Reading a binder for a MafI family immunity protein, one mutation at a time

The target, a MafI family immunity protein from Planctomycetia: MQLADRIKHIGNQFVDRIDPQVISDAVEYADFSECKLAVEMLCDQLFEYDVPITSDEFLQFQQLAIETQADAERIETLHSLVRSSSP
The starting binder, a 64-residue minibinder: MSPIERAVYNSTIEELEELREAIPKRMDELARARGFPRGQSIEGVNLQFAMLQVLRRLAELYAQ

Where on the target are we working? Mostly on its helices, with a few loop residues joining in. There is a greasy patch, Tyr29, Phe32, Leu37 and Met41, and around it a great deal of negative charge: Asp25, Glu28, Glu34, Asp44, Glu48, Asp50, Asp71 and Glu73. Arg74 is a positive exception. The starting binder meets this surface with its second helix, its third helix and the loop between them. Every structure and every outcome here is computed, resting on how a structure prediction model rates the interface; nobody has measured binding at the bench.

Is predicted binding to the target worse or better with R20Q and L55I together? Far worse, and the starting design stays the current lead. In that lead, the side chain of Arg20, on helix 2, hydrogen-bonds to the backbone of Phe32 and forms a salt bridge with Glu34, while Leu55, on helix 3, packs against Tyr29, Phe32 and Glu34. The model settles on no trustworthy pose for the double mutant, so its new contacts can't be read. Glutamine carries no charge, so losing the salt bridge probably hurts, but the two changes can't be separated here.

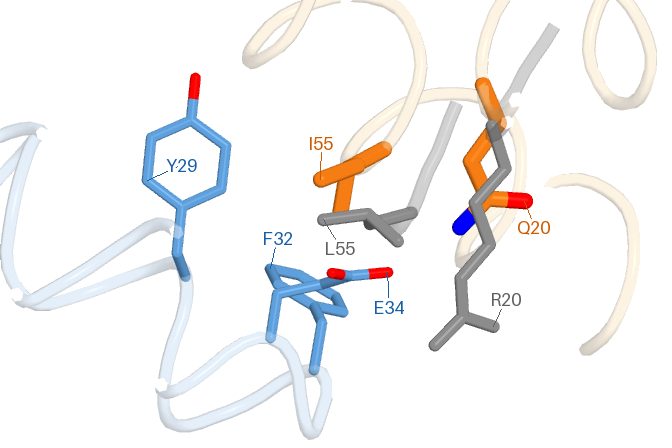
L55I and R20Q, with the old side chains in gray, the new ones in orange, and the target's Tyr29, Phe32 and Glu34 in blue. Dashes in these pictures mark polar contacts in a single prediction; the text goes by what most predictions agree on, which may be fewer bonds.

Is K25E likely to make the binder stickier toward the target? No, the prediction is essentially unchanged, and the current lead stays. Position 25 is on helix 2, and neither the lysine nor the glutamate keeps a steady contact with the target. Reversing a charge probably matters little when it has no close partner. A few loop contacts shift, including the loss of Arg38's salt bridge with the target's Glu40, without changing the overall verdict.

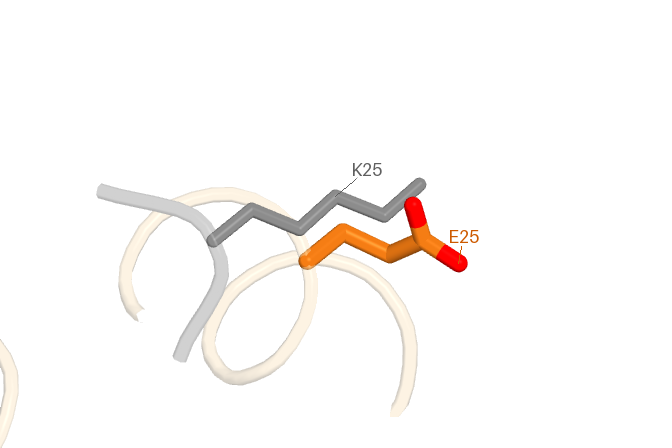
K25E on the binder's second helix, with no target residue close enough to be drawn.

I wonder if you could help me understand the effect of Q40Y, Q48S and M51A on how well the binder recognises the target. Predicted recognition suffers, plainly, and the current lead is kept. Gln40, in the loop, packs on Glu48, and Tyr40 loses that contact. On helix 3, Ser48 keeps the backbone hydrogen bond to Tyr29 but no longer packs on Met41. Met51 touches Tyr29, Glu34 and Leu37; Ala51 reaches only Tyr29. Smaller side chains probably leave the greasy patch less well covered, though the round can't say which mutation costs most.

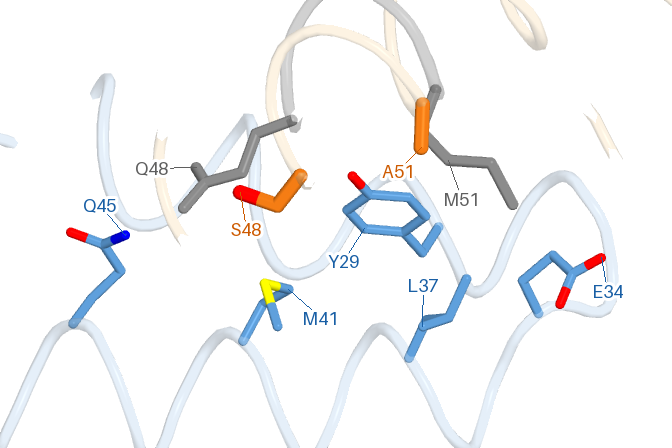
Q48S and M51A beside the target's Tyr29, Glu34, Leu37, Met41 and Gln45.

I'd be much obliged if you could tell me whether R38F, Q48M and M51F improve the predicted affinity of this binder for the target. No, it drops, and the current lead remains in place. Arg38, in the loop, has salt bridges with Glu40 and Asp44, though it also sits near the like charges of Lys36 and Arg74. Phenylalanine can't form salt bridges, which may be part of the trouble. Again the model gives no reliable pose, so what Phe38, Met48 and Phe51 touch remains unknown, and the blame is shared.

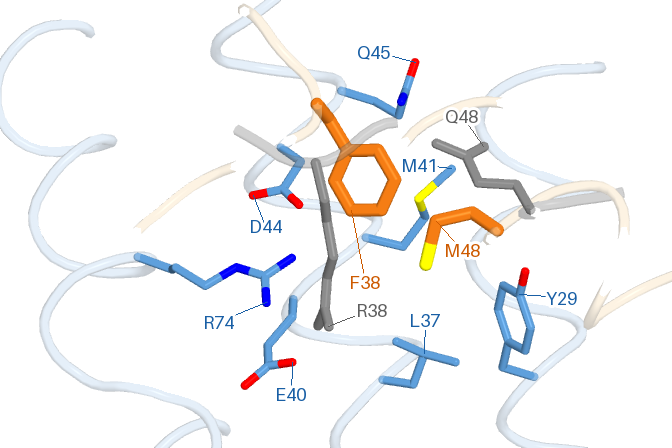
R38F and Q48M near the target's Tyr29, Leu37, Glu40, Met41, Asp44, Gln45 and Arg74.

Would P37T, Y62K and A63S tighten or loosen the predicted grip on the target? Tighten it, by a wide margin, and this triple mutant becomes the current lead. Positions 62 and 63, near the end of helix 3, have no steady contact before or after. In the loop, Pro37 packs on Asp44 and Phe47, whereas Thr37 only grazes Phe47. The gains are next door: Phe36 now packs on Glu73, and the side chain of Arg38 hydrogen-bonds to the backbone of Phe47 and packs against that residue. Arg38's new hold is a likely contributor, but the three mutations arrive together and none can claim the credit.

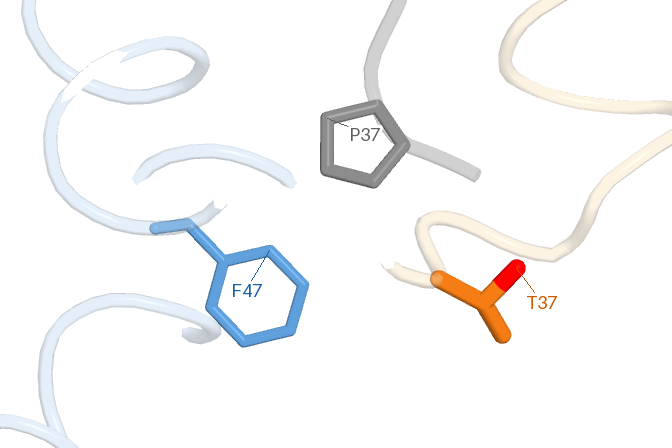
P37T beside the target's Phe47, with the old binder laid onto the new pose.

Say what M51F does to the predicted interaction with the target. It loosens it severely, so the current lead stands. Here the mutation is alone, and the puzzle is that Phe51 touches the same residues as Met51 does: Tyr29, Glu34 and Leu37. What disappears lies nearby, namely the backbone hydrogen bond from Gln40 to Glu48 and the hydrogen bond between the side chains of Gln48 and the target's Gln45. Perhaps a bulky, rigid ring fits less comfortably than a flexible methionine, but the contacts don't settle it.

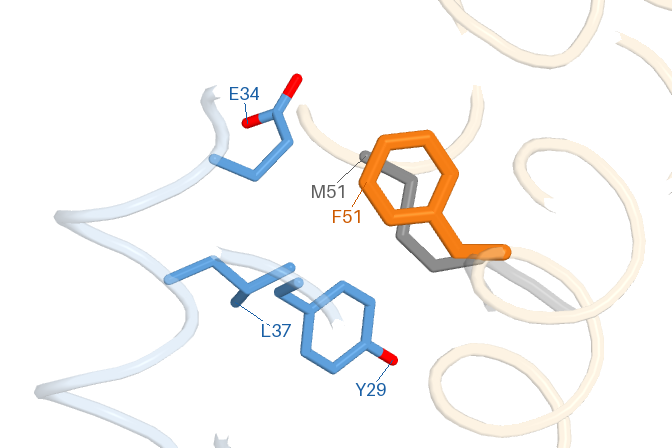
M51F beside the target's Tyr29, Glu34 and Leu37.

Is predicted binding worse or better with Q48L? Far worse, and the current lead is unchanged. Gln48 does several things at once: its backbone hydrogen-bonds to Tyr29, it packs on Met41, and its side chain hydrogen-bonds to Gln45. Leu48 keeps the first two and loses the third. Since leucine has no polar group to offer Gln45, that missing bond is the likeliest reason for the fall.

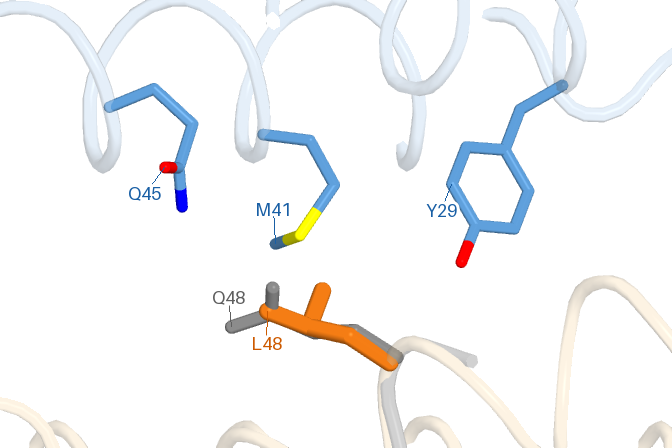
Q48L beside the target's Tyr29, Met41 and Gln45.

Are F36L and M51L likely to make the binder stickier toward the target? No, it is predicted to be far less sticky, and the current lead holds. Phe36, in the loop, packs on Glu73 and Arg74; Leu36 packs on Arg74 and Thr77 instead. Met51 touches Tyr29, Glu34 and Leu37, and Leu51 gives up Glu34. Gln40 also loses its contacts with Glu48, and Gln48 its bond to Gln45. Leucine is smaller than phenylalanine and lacks its aromatic ring, which may weaken the loop's hold, but the two mutations share the result.

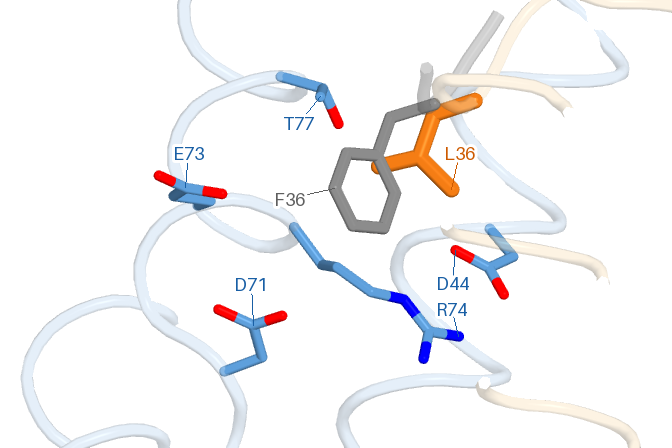
F36L near the target's Asp44, Asp71, Glu73, Arg74 and Thr77.

I wonder if you could help me understand the effect of M27W and L52K on how well the binder recognises the target. Recognition is predicted to suffer badly, and the current lead stays. On paper Lys52 looks attractive: on helix 3, it gains salt bridges with Asp25 and Glu28 and still packs on Tyr29. Met27, on helix 2, packs on Leu37, while Trp27 moves to Met41. Elsewhere, Ala59 loses Phe32. Trading greasy Leu52 for a charge may cost more than the salt bridges repay, though the bulky tryptophan could equally be responsible.

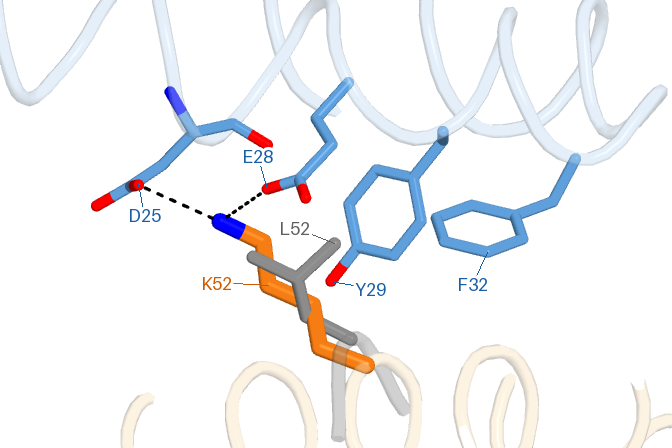
L52K beside the target's Asp25, Glu28, Tyr29 and Phe32.

I'd be much obliged if you could tell me whether L55I, now by itself, improves the predicted affinity for the target. No, affinity drops heavily, and the current lead is retained. Ile55 still packs on Tyr29 and Phe32 but loses Glu34, and neighbouring Arg56 loses its packing on Phe32. Leucine and isoleucine are about equally greasy, so the difference probably lies in shape: isoleucine branches closer to the backbone.

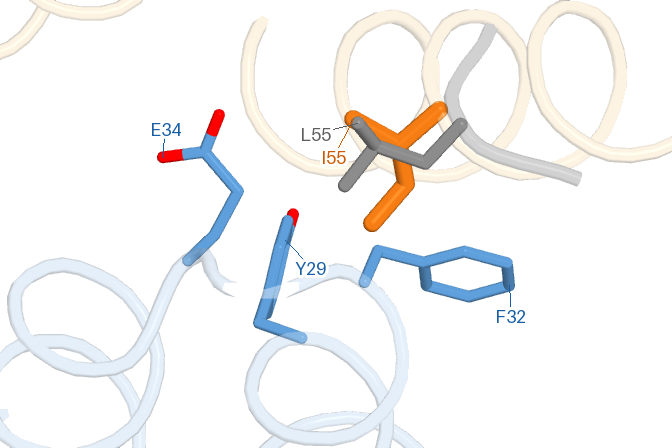
L55I beside the target's Tyr29, Phe32 and Glu34.

Would R32I, R38N and G39L tighten or loosen the predicted grip on the target? Loosen it, very markedly, so the current lead carries on. Arg32, on helix 2, forms salt bridges with Asp71 and Glu73; Ile32 has no steady contact. Arg38 has a salt bridge with Asp50 and a side-chain hydrogen bond to the backbone of Phe47; Asn38 keeps neither. The backbone of Gly39 hydrogen-bonds to Glu48, a bond that Leu39 loses while packing on Asp44. Removing two positive charges from so acidic a surface is a likely cause, but the round doesn't rank the three.

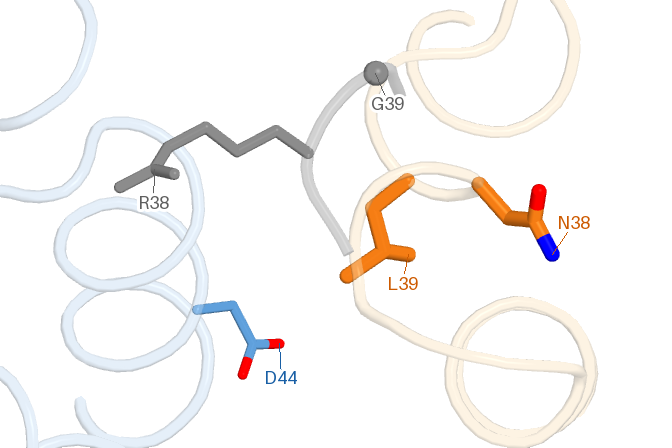
R38N and G39L near the target's Asp44, with the old binder laid onto the new pose.

Say what R20A and D28V do to the predicted interaction with the target. They loosen it greatly, and the current lead remains. Arg20 holds the backbone of Phe32 and the charge of Glu34 with its side chain, and Asp28, also on helix 2, forms a salt bridge with Arg74. Ala20 and Val28 hold nothing steadily. Neither replacement carries a charge, so both salt bridges go, and the loss can't be divided between them.

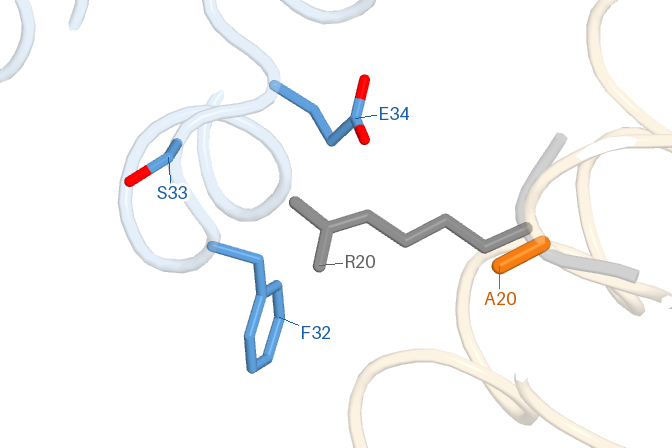
R20A near the target's Phe32, Ser33 and Glu34.

Is predicted binding worse or better with R34K? Neither; it is about the same, and the current lead stays. This helix 2 position has no steady contact with the target, as arginine or as lysine. The positive charge is also preserved, so little change is to be expected. Gln40 picks up a hydrogen bond to Gln45, with no visible benefit overall.

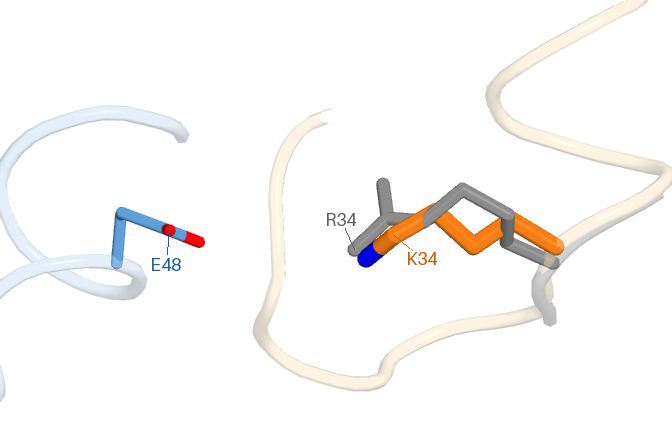
R34K, with the target's Glu48 drawn nearby.

Is A31M likely to make the binder stickier toward the target? Yes, the prediction is plainly better, and A31M joins the current lead. Ala31, on helix 2, scarcely reaches Arg74. Met31 packs on both Asp44 and Arg74. The longer side chain probably covers surface that alanine is too short to reach, and because the mutation is alone, the gain belongs to it.

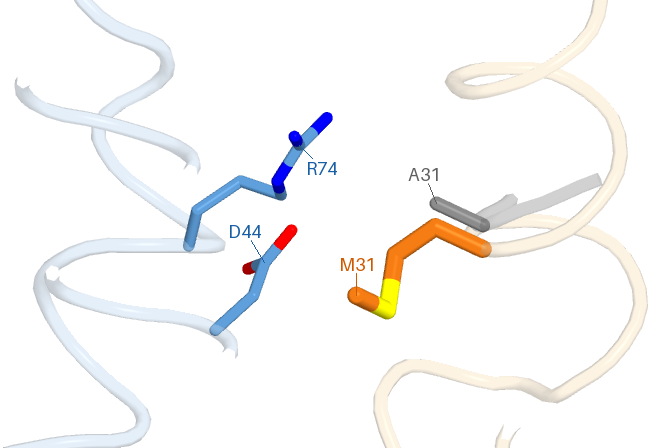
A31M beside the target's Asp44 and Arg74.

I wonder if you could help me understand the effect of I42E and G44E on how well the binder recognises the target. Predicted recognition improves, plainly, and the pair is carried into the current lead. Yet neither position, at the start of helix 3, has a steady contact before or after. The one gain recorded is elsewhere, where Met27 now packs on Leu37 as well. The contacts don't really explain the improvement, nor do they say which glutamate matters more.

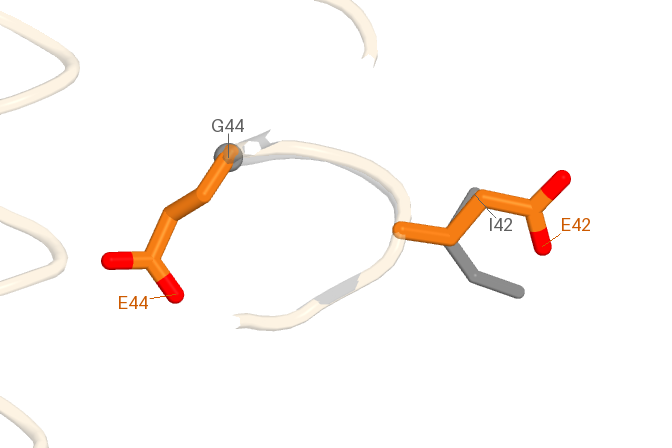
I42E and G44E at the start of the binder's third helix, with no target residue close enough to be drawn.

I'd be much obliged if you could tell me whether Q40R and L55S improve the predicted affinity for the target. No, affinity drops plainly, and the current lead is kept. Arg40 retains Gln40's contacts with Gln45 and Glu48 and adds a salt bridge with Glu48. Ser55 still touches Tyr29 and Phe32, and swaps its packing on Glu34 for a hydrogen bond. Meanwhile Arg20 loses its bond to the backbone of Phe32, and Met27 loses Leu37 and Met41. Serine is small and polar, probably a poor filler for a greasy spot, but the pair isn't separated.

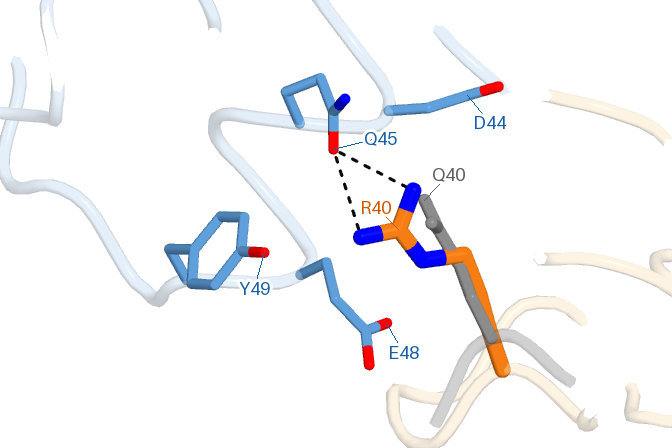
Q40R near the target's Asp44, Gln45, Glu48 and Tyr49.

So which design finishes on top? The one carrying A31M, P37T, I42E, G44E, Y62K and A63S, predicted to be far better than the start: MSPIERAVYNSTIEELEELREAIPKRMDELMRARGFTRGQSEEEVNLQFAMLQVLRRLAELKSQ

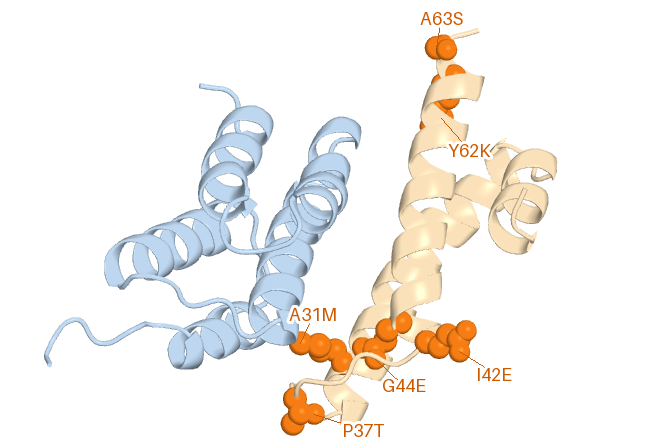
The whole final complex, target in pale blue and binder in pale orange, with the side chains that differ from the start as orange spheres.

What, then, does this target want from a binder, as far as the predictions go? On helix 3 they favor a precise greasy face against Tyr29, Phe32 and Leu37. Leu55 is the clearest case, since isoleucine alone is costly and serine does badly in company. Met51 should stay too: phenylalanine alone fails, and alanine and leucine fail alongside other changes. Leu52 looks better greasy than charged, though that test also altered Met27. Position 48 favors glutamine, which can both pack on Met41 and bond to Gln45; leucine alone loses heavily.

Around that face, the acidic surface favors well-placed positive charge: Arg20 for Glu34, Arg32 for Asp71 and Glu73, Arg38 for Asp50. Asp28 answers the target's Arg74. Each of these was only replaced in company, so their separate worth is uncertain, as it is for Phe36 and Gly39 in the loop. Extra charge is no cure-all, since new salt bridges at positions 40 and 52 came with worse predictions overall.

Where is there room to move? Position 31 rewards a longer, greasy methionine. Positions 25 and 34, which have no steady contact, tolerate the changes tried. The glutamates at 42 and 44 help as a pair, and the changes at 37, 62 and 63 help as a set, for reasons the contacts only partly show. The thing to avoid is disturbing a side chain that already fits, even with a close relative.